Changes to a nanobody modelled against Copper resistance protein C

The target was Copper resistance protein C from Gammaproteobacteria.

Target sequence: MKSSNVIRSFALVLAIAAGQFSLQVAHAHAALQQSTPAANAVVASPGQIDLVFNETLIPRASRLKLLMKHGSSTMPIENFTTEIVNNGKTLRAKLPGPLAPGVYTVEYRAVGGDNHPMPGSFSFTVR

Starting nanobody, numbered sequentially along the chain: DVQLVESGGGLVQPGGSLRLSCAASESFNSGSLFAWYRQGPGEQRELVAVINSRGKTDYADSVKGRFTISRDNAKNMVYLLMSNLRPEDTAVYYCNRIVGAPWGQGTQVTVSS

Modelled complex:
Amino acid sequence: MKSSNVIRSFALVLAIAAGQFSLQVAHAHAALQQSTPAANAVVASPGQIDLVFNETLIPRASRLKLLMKHGSSTMPIENFTTEIVNNGKTLRAKLPGPLAPGVYTVEYRAVGGDNHPMPGSFSFTVR
Amino acid sequence: DVQLVESGGGLVQPGGSLRLSCAASESFNSGSLFAWYRQGPGEQRELVAVINSRGKTDYADSVKGRFTISRDNAKNMVYLLMSNLRPEDTAVYYCNRIVGAPWGQGTQVTVSS
């Protein structure tokens, strides 16, 4: 009778310890931590756009689109290139020159090490 | 570097028409988005019309139905046809490529009764 109670007590302690170590859940998906320009910022003529993520991105699977919004229309801006920098954590749009005044939306699809696409968007104003 | 030169402005009576021209120093590439802006006395530069490489357009509400933006890729030209002009359309008009051109001198449009 006493030996079975000792075995149950050890099993309970092991279960509690295992449960405590499972509480640290890392991010399973790529998440935008910050951008330059920042969301909803009003900025002067940026020459590049940086999206900083919490983890290393898969370059061939991660994309961004740049759109100009005017009236009821959105118009894609196609004259730029993208690259991955900052040890794989920054998706950068390189502009061949400064953006003209207007309202712009960045739409992105970020893919990290878990291979799950994470879409998102934000806007900023150039004046 | 693309250079942009505006022309075609002038003095016109209310209800009149003008056609502005924008000459570009380089061939238009697919993906180039062009716009007309205007700046009245003491005002900020306002986006009035935009056109993409496929000819899709959009307009500020203040000019919709009166202004028409167009492009001629063979001639490297962008145009703004302005009709039914009003005194509030008085401004210096500028064209620009949305990505990466220095501003030109602009062309003055004056609408005066």

All structures were computed and all binding outcomes inferred from them, with nothing measured.

The first design combined S32F in CDR1 with V99A in CDR3. Binder S32 had made no lasting target contact, while V99 had rested on target loop residues P96 and G97. The pair was predicted to boost binding and was carried forward. F32 lay against target N79 and P96, with its backbone hydrogen-bonded to N79, and A99 added contact with target L95 and L99. Wider coverage of these loops probably outweighed the loss of a backbone hydrogen bond between binder I98 and target A100.

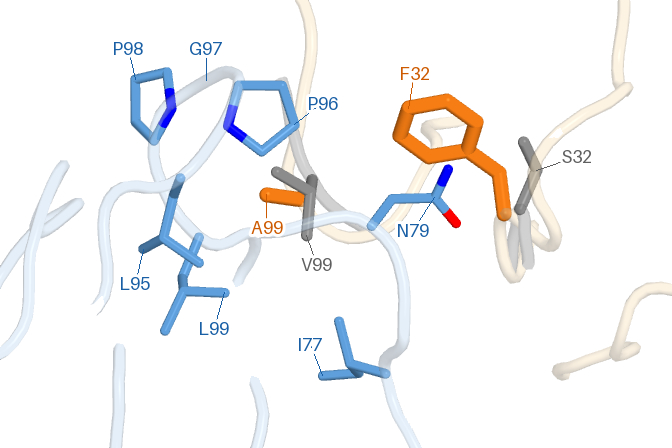
S32F and V99A are shown near target N79, L95, P96 and L99, with old side chains gray, new ones orange and target residues blue. Each close-up shows one of several predicted models, with close polar atoms joined by dashes; the text counts only contacts that most of the models share.

Design 2 made two CDR3 changes, I98V and A99W. I98 had touched target M68, I77 and Y104, and A99 had touched target L95, P96, G97 and L99. The calculation disfavored the result. W99 also reached target I77 and F80 and hydrogen-bonded to the E78 backbone, but V98 kept only I77, and binder F32 lost its contacts. Those losses may have outweighed what the tryptophan added.

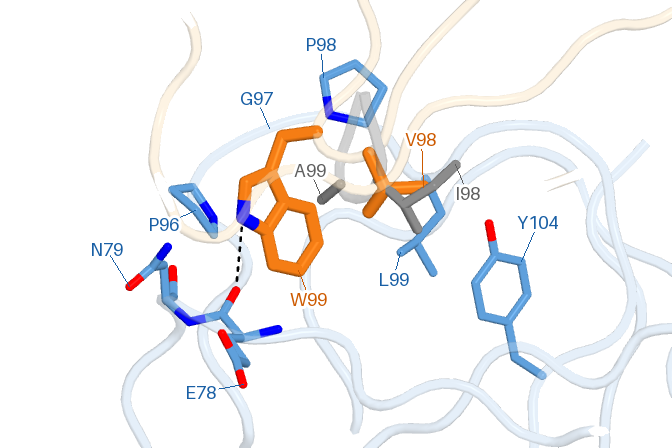
I98V and A99W are shown with target E78, P96, L99 and Y104.

Design 3 paired T57F in CDR2 with G100M in CDR3. T57 had grazed target S73 and M75, and G100 had shared a backbone hydrogen bond with target P98. These changes were expected to hurt greatly. No reliable binding arrangement emerged. A side chain at position 100 might obstruct the close approach of the two backbones, although F57 could also have been responsible.

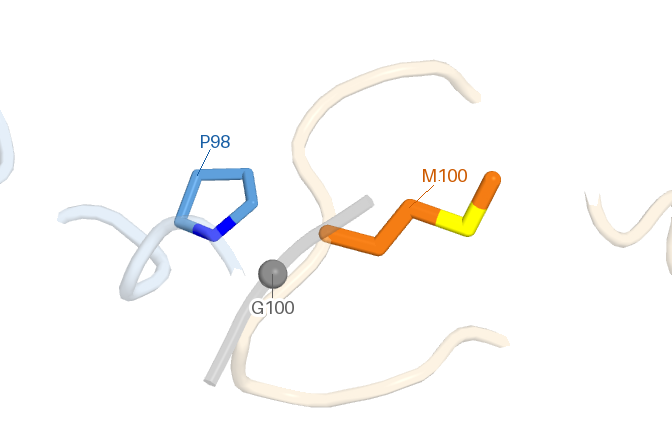
G100M is shown with target P98.

In design 4, the CDR2 change N52L accompanied A99W. N52 had lightly touched target M75, and A99 had sat against the target loop from L95 to L99. Predicted binding was sharply diminished, and the complex could not be modelled with confidence. Because W99 had been accommodated in design 2, suspicion fell on L52 or on the combination.

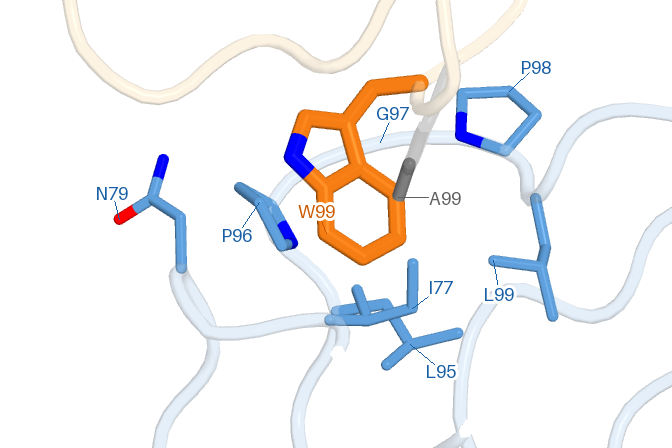
A99W is shown with target I77, L95, P96 and L99.

Design 5 introduced L33Y in CDR1 and T57V in CDR2. L33 had nestled against target M68, M75 and I77, whereas T57 had only skimmed target S73 and M75. The design was strongly disfavored by the calculation, which found no dependable placement for the binder. A rigid tyrosine ring may have been too bulky for this nonpolar patch, but its effect was not separated from that of V57.

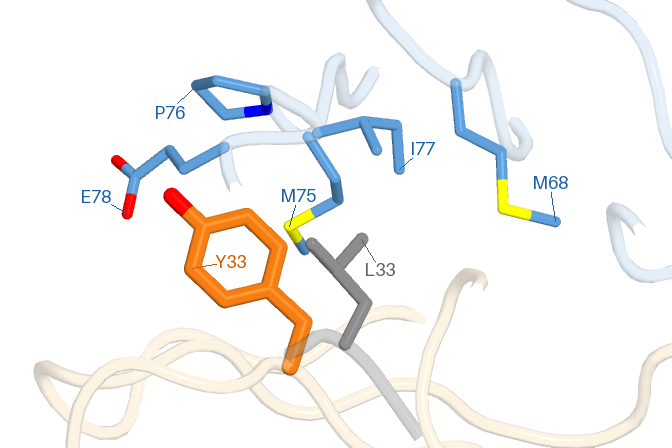
L33Y is shown with target M68, M75 and I77.

Design 6 joined D58Q in CDR2 to G100K. D58 had lain against target S73 and hydrogen-bonded to both its side chain and backbone, and G100 had bonded to the backbone of target P98. Together the changes were predicted to diminish binding greatly. The binder's position was again uncertain. This result echoed design 3 and suggested a need for glycine at position 100, though the longer Q58 may have contributed.

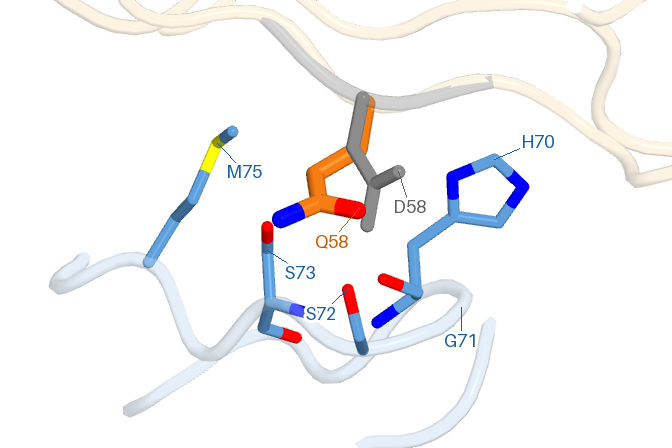
D58Q, laid onto the earlier design's pose, is shown with target H70, S72, S73 and M75.

Design 7 altered CDR1 through N29M and L33S. N29 had brushed target N79, and L33 had covered target M68, M75 and I77. The pair was expected to hurt. M29 found no steady partner, and S33 only grazed target P76, I77 and E78. Hydrogen bonds appeared from binder S53 to target E78 and from binder Y59 to target H70, while others were lost at F32 and D58. Serine probably left the nonpolar patch poorly covered.

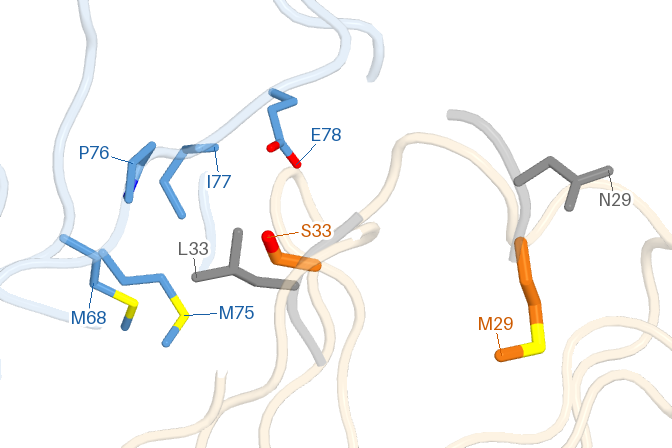
N29M and L33S are shown with target M68, M75, I77 and E78.

Design 8 combined L33M with D58G, replacing the leucine on target M68, M75 and I77 and the aspartate bonded to target S73. The calculation favored it, and it became the best design so far. M33 stretched along target M75, P76, I77 and E78, while G58 made only faint contact with target H70 and M75. Binder S53 hydrogen-bonded to target E78 through both side chain and backbone, and the Y59 backbone bonded to target H70. Flexible methionine and the space left by glycine may have let CDR2 settle better, offsetting the lost S73 bonds and other losses at binder F32, Y37 and I98.

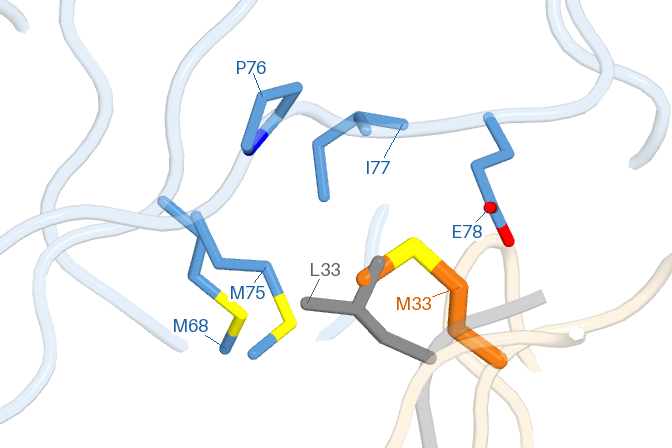
L33M is shown with target M75, P76, I77 and E78.

Design 9 added F32M and the CDR2 change Y59N to that sequence. F32 had rested on target P96, and the Y59 backbone had bonded to target H70. Predicted binding was essentially unchanged, so neither change was retained. M32 had no persistent contact, and binder M33 lost target P76. N59 preserved the H70 bond, as was reasonable for an interaction made by the backbone.

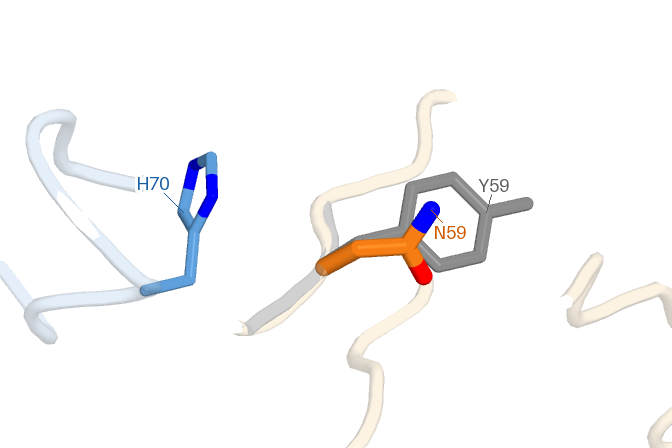
Y59N is shown with target H70.

In design 10, F32W and I98T replaced the residues touching target P96 and M68, respectively. They were expected to hurt substantially. W32 made no stable contact, and T98 merely skirted target P98, L99 and A100. Since design 9 had tolerated losing the contact at position 32, the smaller, more polar T98 was the likelier cause, although tryptophan's bulk could have mattered.

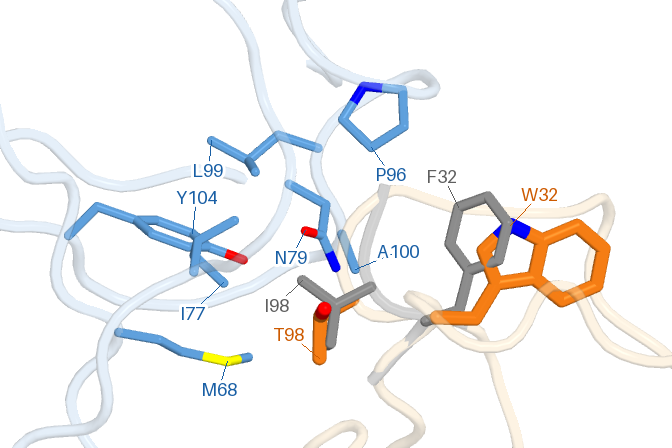
F32W and I98T are shown with target M68, N79, P96 and A100.

Design 11 comprised M33L and I98P. M33 had spanned target M75 through E78, and I98 had touched target M68. The calculation heavily disfavored the pair. L33 retained only M75, while P98 of the binder still met M68. The binder's V48 and A60 gained backbone bonds to target H70, but S53 lost its backbone bond to target E78, and D61 left target G71. Leucine's shorter reach and proline's constraint on CDR3 were both plausible causes.

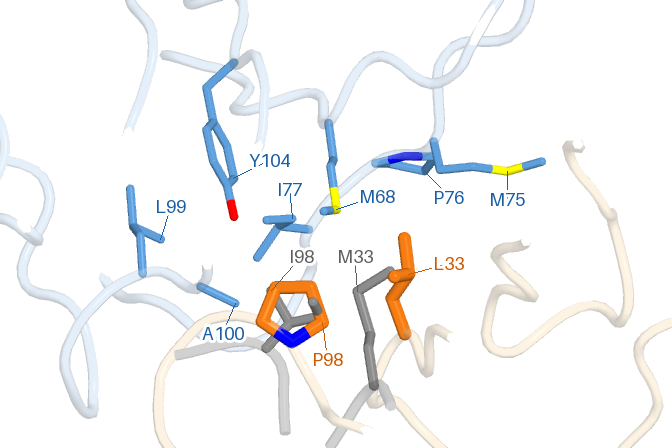
M33L and I98P are shown with target M68, M75, P76 and I77.

Design 12 changed CDR2 with S53H and G58N. S53 had been hydrogen-bonded to target E78, and G58 had lain lightly near target H70 and M75. A large loss of binding was predicted. N58 pressed against H70 and hydrogen-bonded to it, but H53 only brushed E78. Binder V50 lost H70, and M33 traded target P76 and E78 for M68. The new bond apparently could not make up for the weakened hold on E78.

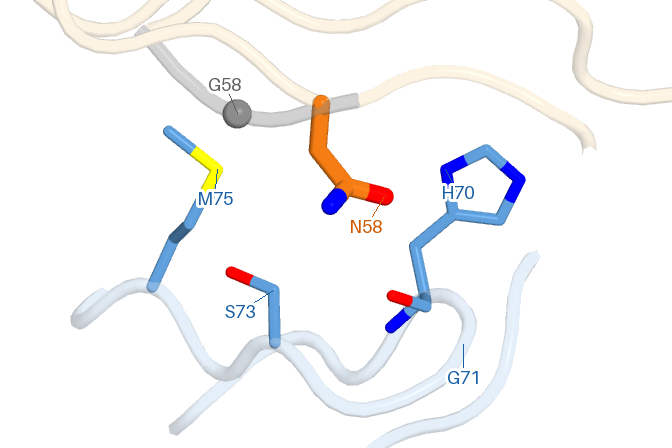
G58N is shown with target H70, G71, S73 and M75.

Design 13 brought together M33I and N52T. M33 had run along target M75 through E78, and N52 had leaned on E78. This combination was expected to hurt markedly. I33 touched only target I77, T52 moved to M75, and binder S53 lost its bonds to E78. New contacts formed around target M68, H70 and T74, but the branched replacements seemed to have drawn the binder away from the glutamate.

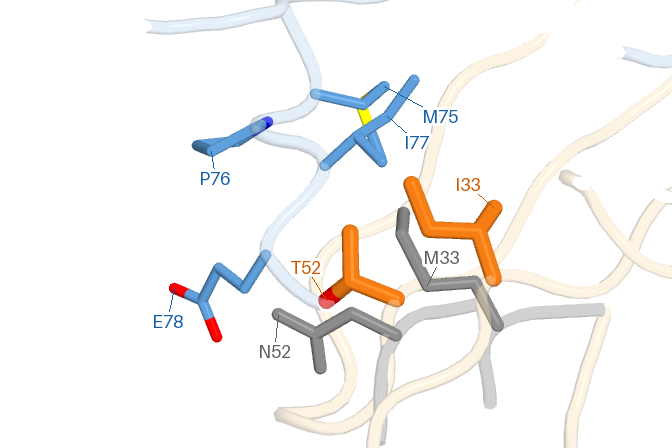
M33I and N52T are shown with target M75, P76, I77 and E78.

Design 14 carried F32L and the CDR2 change V50I. F32 had contacted target P96, and V50 had covered target strand residues H70 and M75. The calculation was about indifferent, and the best design so far stood. L32 only grazed target N79, while I50 added target M68 and binder I98 regained target I77. Either these small gains and losses cancelled or both positions were tolerant.

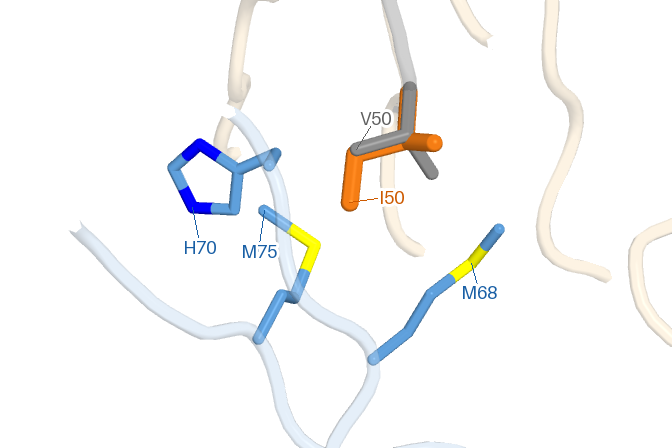
V50I is shown with target M68, H70 and M75.

Design 15 applied N52A and A99S. N52 had rested on target E78, and A99 on target P96 and G97. The changes were predicted to diminish binding. A52 shifted to target M75, and S99 kept only P96. Binder M33 and V50 gained target M68, but M33 lost P76 and E78, and the S53 backbone bond to E78 disappeared. As in design 13, replacing N52 coincided with a looser grip on E78, suggesting that asparagine helped maintain it.

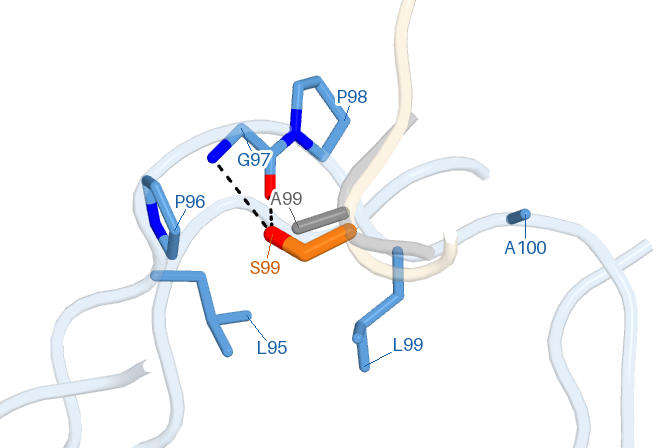
A99S is shown with target L95, P96, G97 and L99.

Design 16 made the CDR2 changes K56R and G58A. Both original residues had skimmed target M75, and G58 had also skimmed H70. The design was strongly disfavored by the calculation. R56 lay on M75 and hydrogen-bonded to the target T74 backbone, and A58 met H70. However, binder D61 lost its contact with target G71 and its bond to S72, and M33 lost P76. Even a methyl group at position 58 may have displaced the binder, though R56 could have done so too.

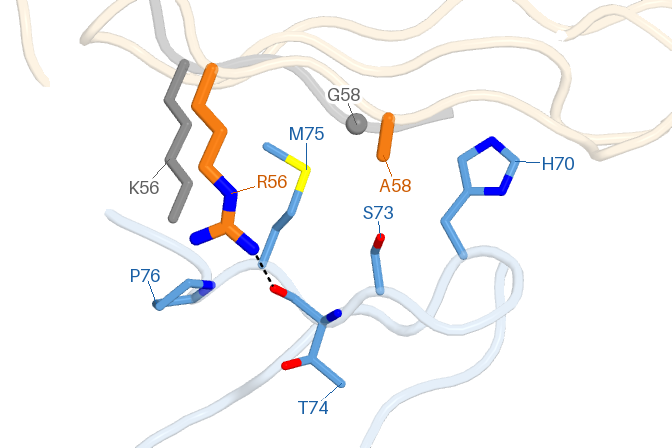
K56R and G58A are shown with target H70, T74 and M75.

Design 17 paired M33S with I98L, replacing the methionine along target M75 through E78 and the isoleucine on target M68. It was expected to hurt severely. L98 touched M68 and I77 and formed a backbone bond with target A100, and binder R54 reached E78. Yet S33 scarcely met P76 and I77, and binder S53 lost its backbone bond to E78. As in design 7, serine probably covered too little of this surface.

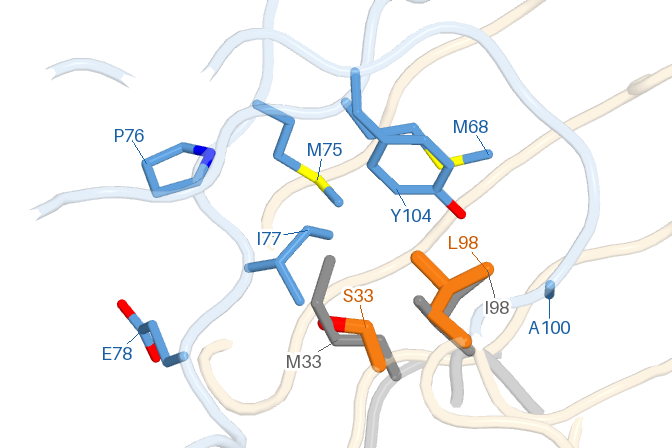
M33S and I98L are shown with target M68, M75, I77 and A100.

Design 18 combined Y59H with A99W. The Y59 backbone had bonded to target H70, and A99 had touched target P96 and G97. The pair was predicted to boost binding and was kept. H59 preserved the H70 bond, while W99 spread across target I77, F80, L95, P96, G97 and L99 and hydrogen-bonded to the E78 backbone. Binder V50 gained target M68 and I98 gained I77, although F32 lost P96 and M33 lost P76. The large indole probably supplied the advantage by bridging two target loops. Unlike designs 2 and 4, this one retained both I98 and N52, but it also carried M33, G58 and H59, so the reason for the different outcome was not isolated.

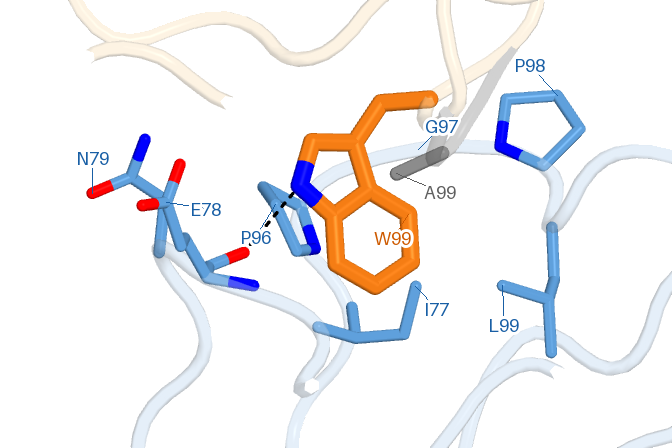
A99W is shown with target I77, E78, P96 and L99.

Design 18 was the best overall and was strongly favored over the start by the calculation, with a confidently modelled interface. It differed from the start by S32F, L33M, D58G, Y59H and V99W.

Final sequence: DVQLVESGGGLVQPGGSLRLSCAASESFNSGFMFAWYRQGPGEQRELVAVINSRGKTGHADSVKGRFTISRDNAKNMVYLLMSNLRPEDTAVYYCNRIWGAPWGQGTQVTVSS

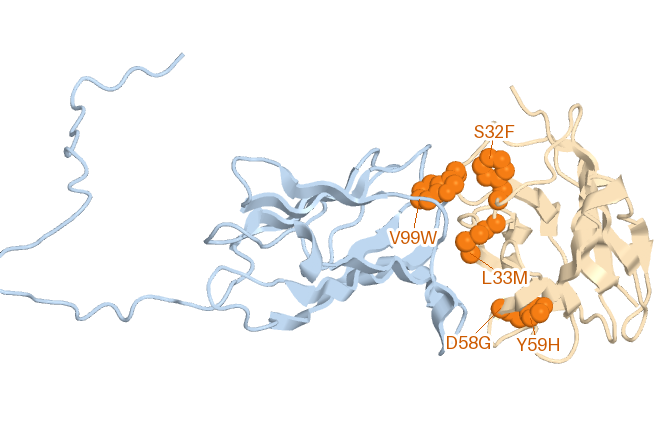
The final complex is shown with the target pale blue, the binder pale orange and the side chains that differ from the start as orange spheres.

For this target, the predictions favored nonpolar coverage held in place by hydrogen bonds, many involving backbone atoms. Flexible M33 suited target M75, I77 and E78, I98 suited M68 and I77, and W99, in this setting, suited the surface around F80, L95 and P96. Binder L47 and V50 covered target M68 and H70, while framework Y37 and W103 met target P101. On the polar side, the preferred arrangement placed N52 and the small S53 against target E78, the backbone of position 59 against H70, D61 against G71 and S72, and G100 against the P98 backbone. Positions 32, 50 and 59 appeared to allow some variety.

The predictions argued against adding side chains to G58 or G100, replacing M33 with serine or a branched residue, and replacing N52, S53 or I98, although each warning rested on paired changes. Extra contacts near target H70 or T74 were generally not expected to help when they came at the cost of the hold on E78 or the G71 and S72 loop.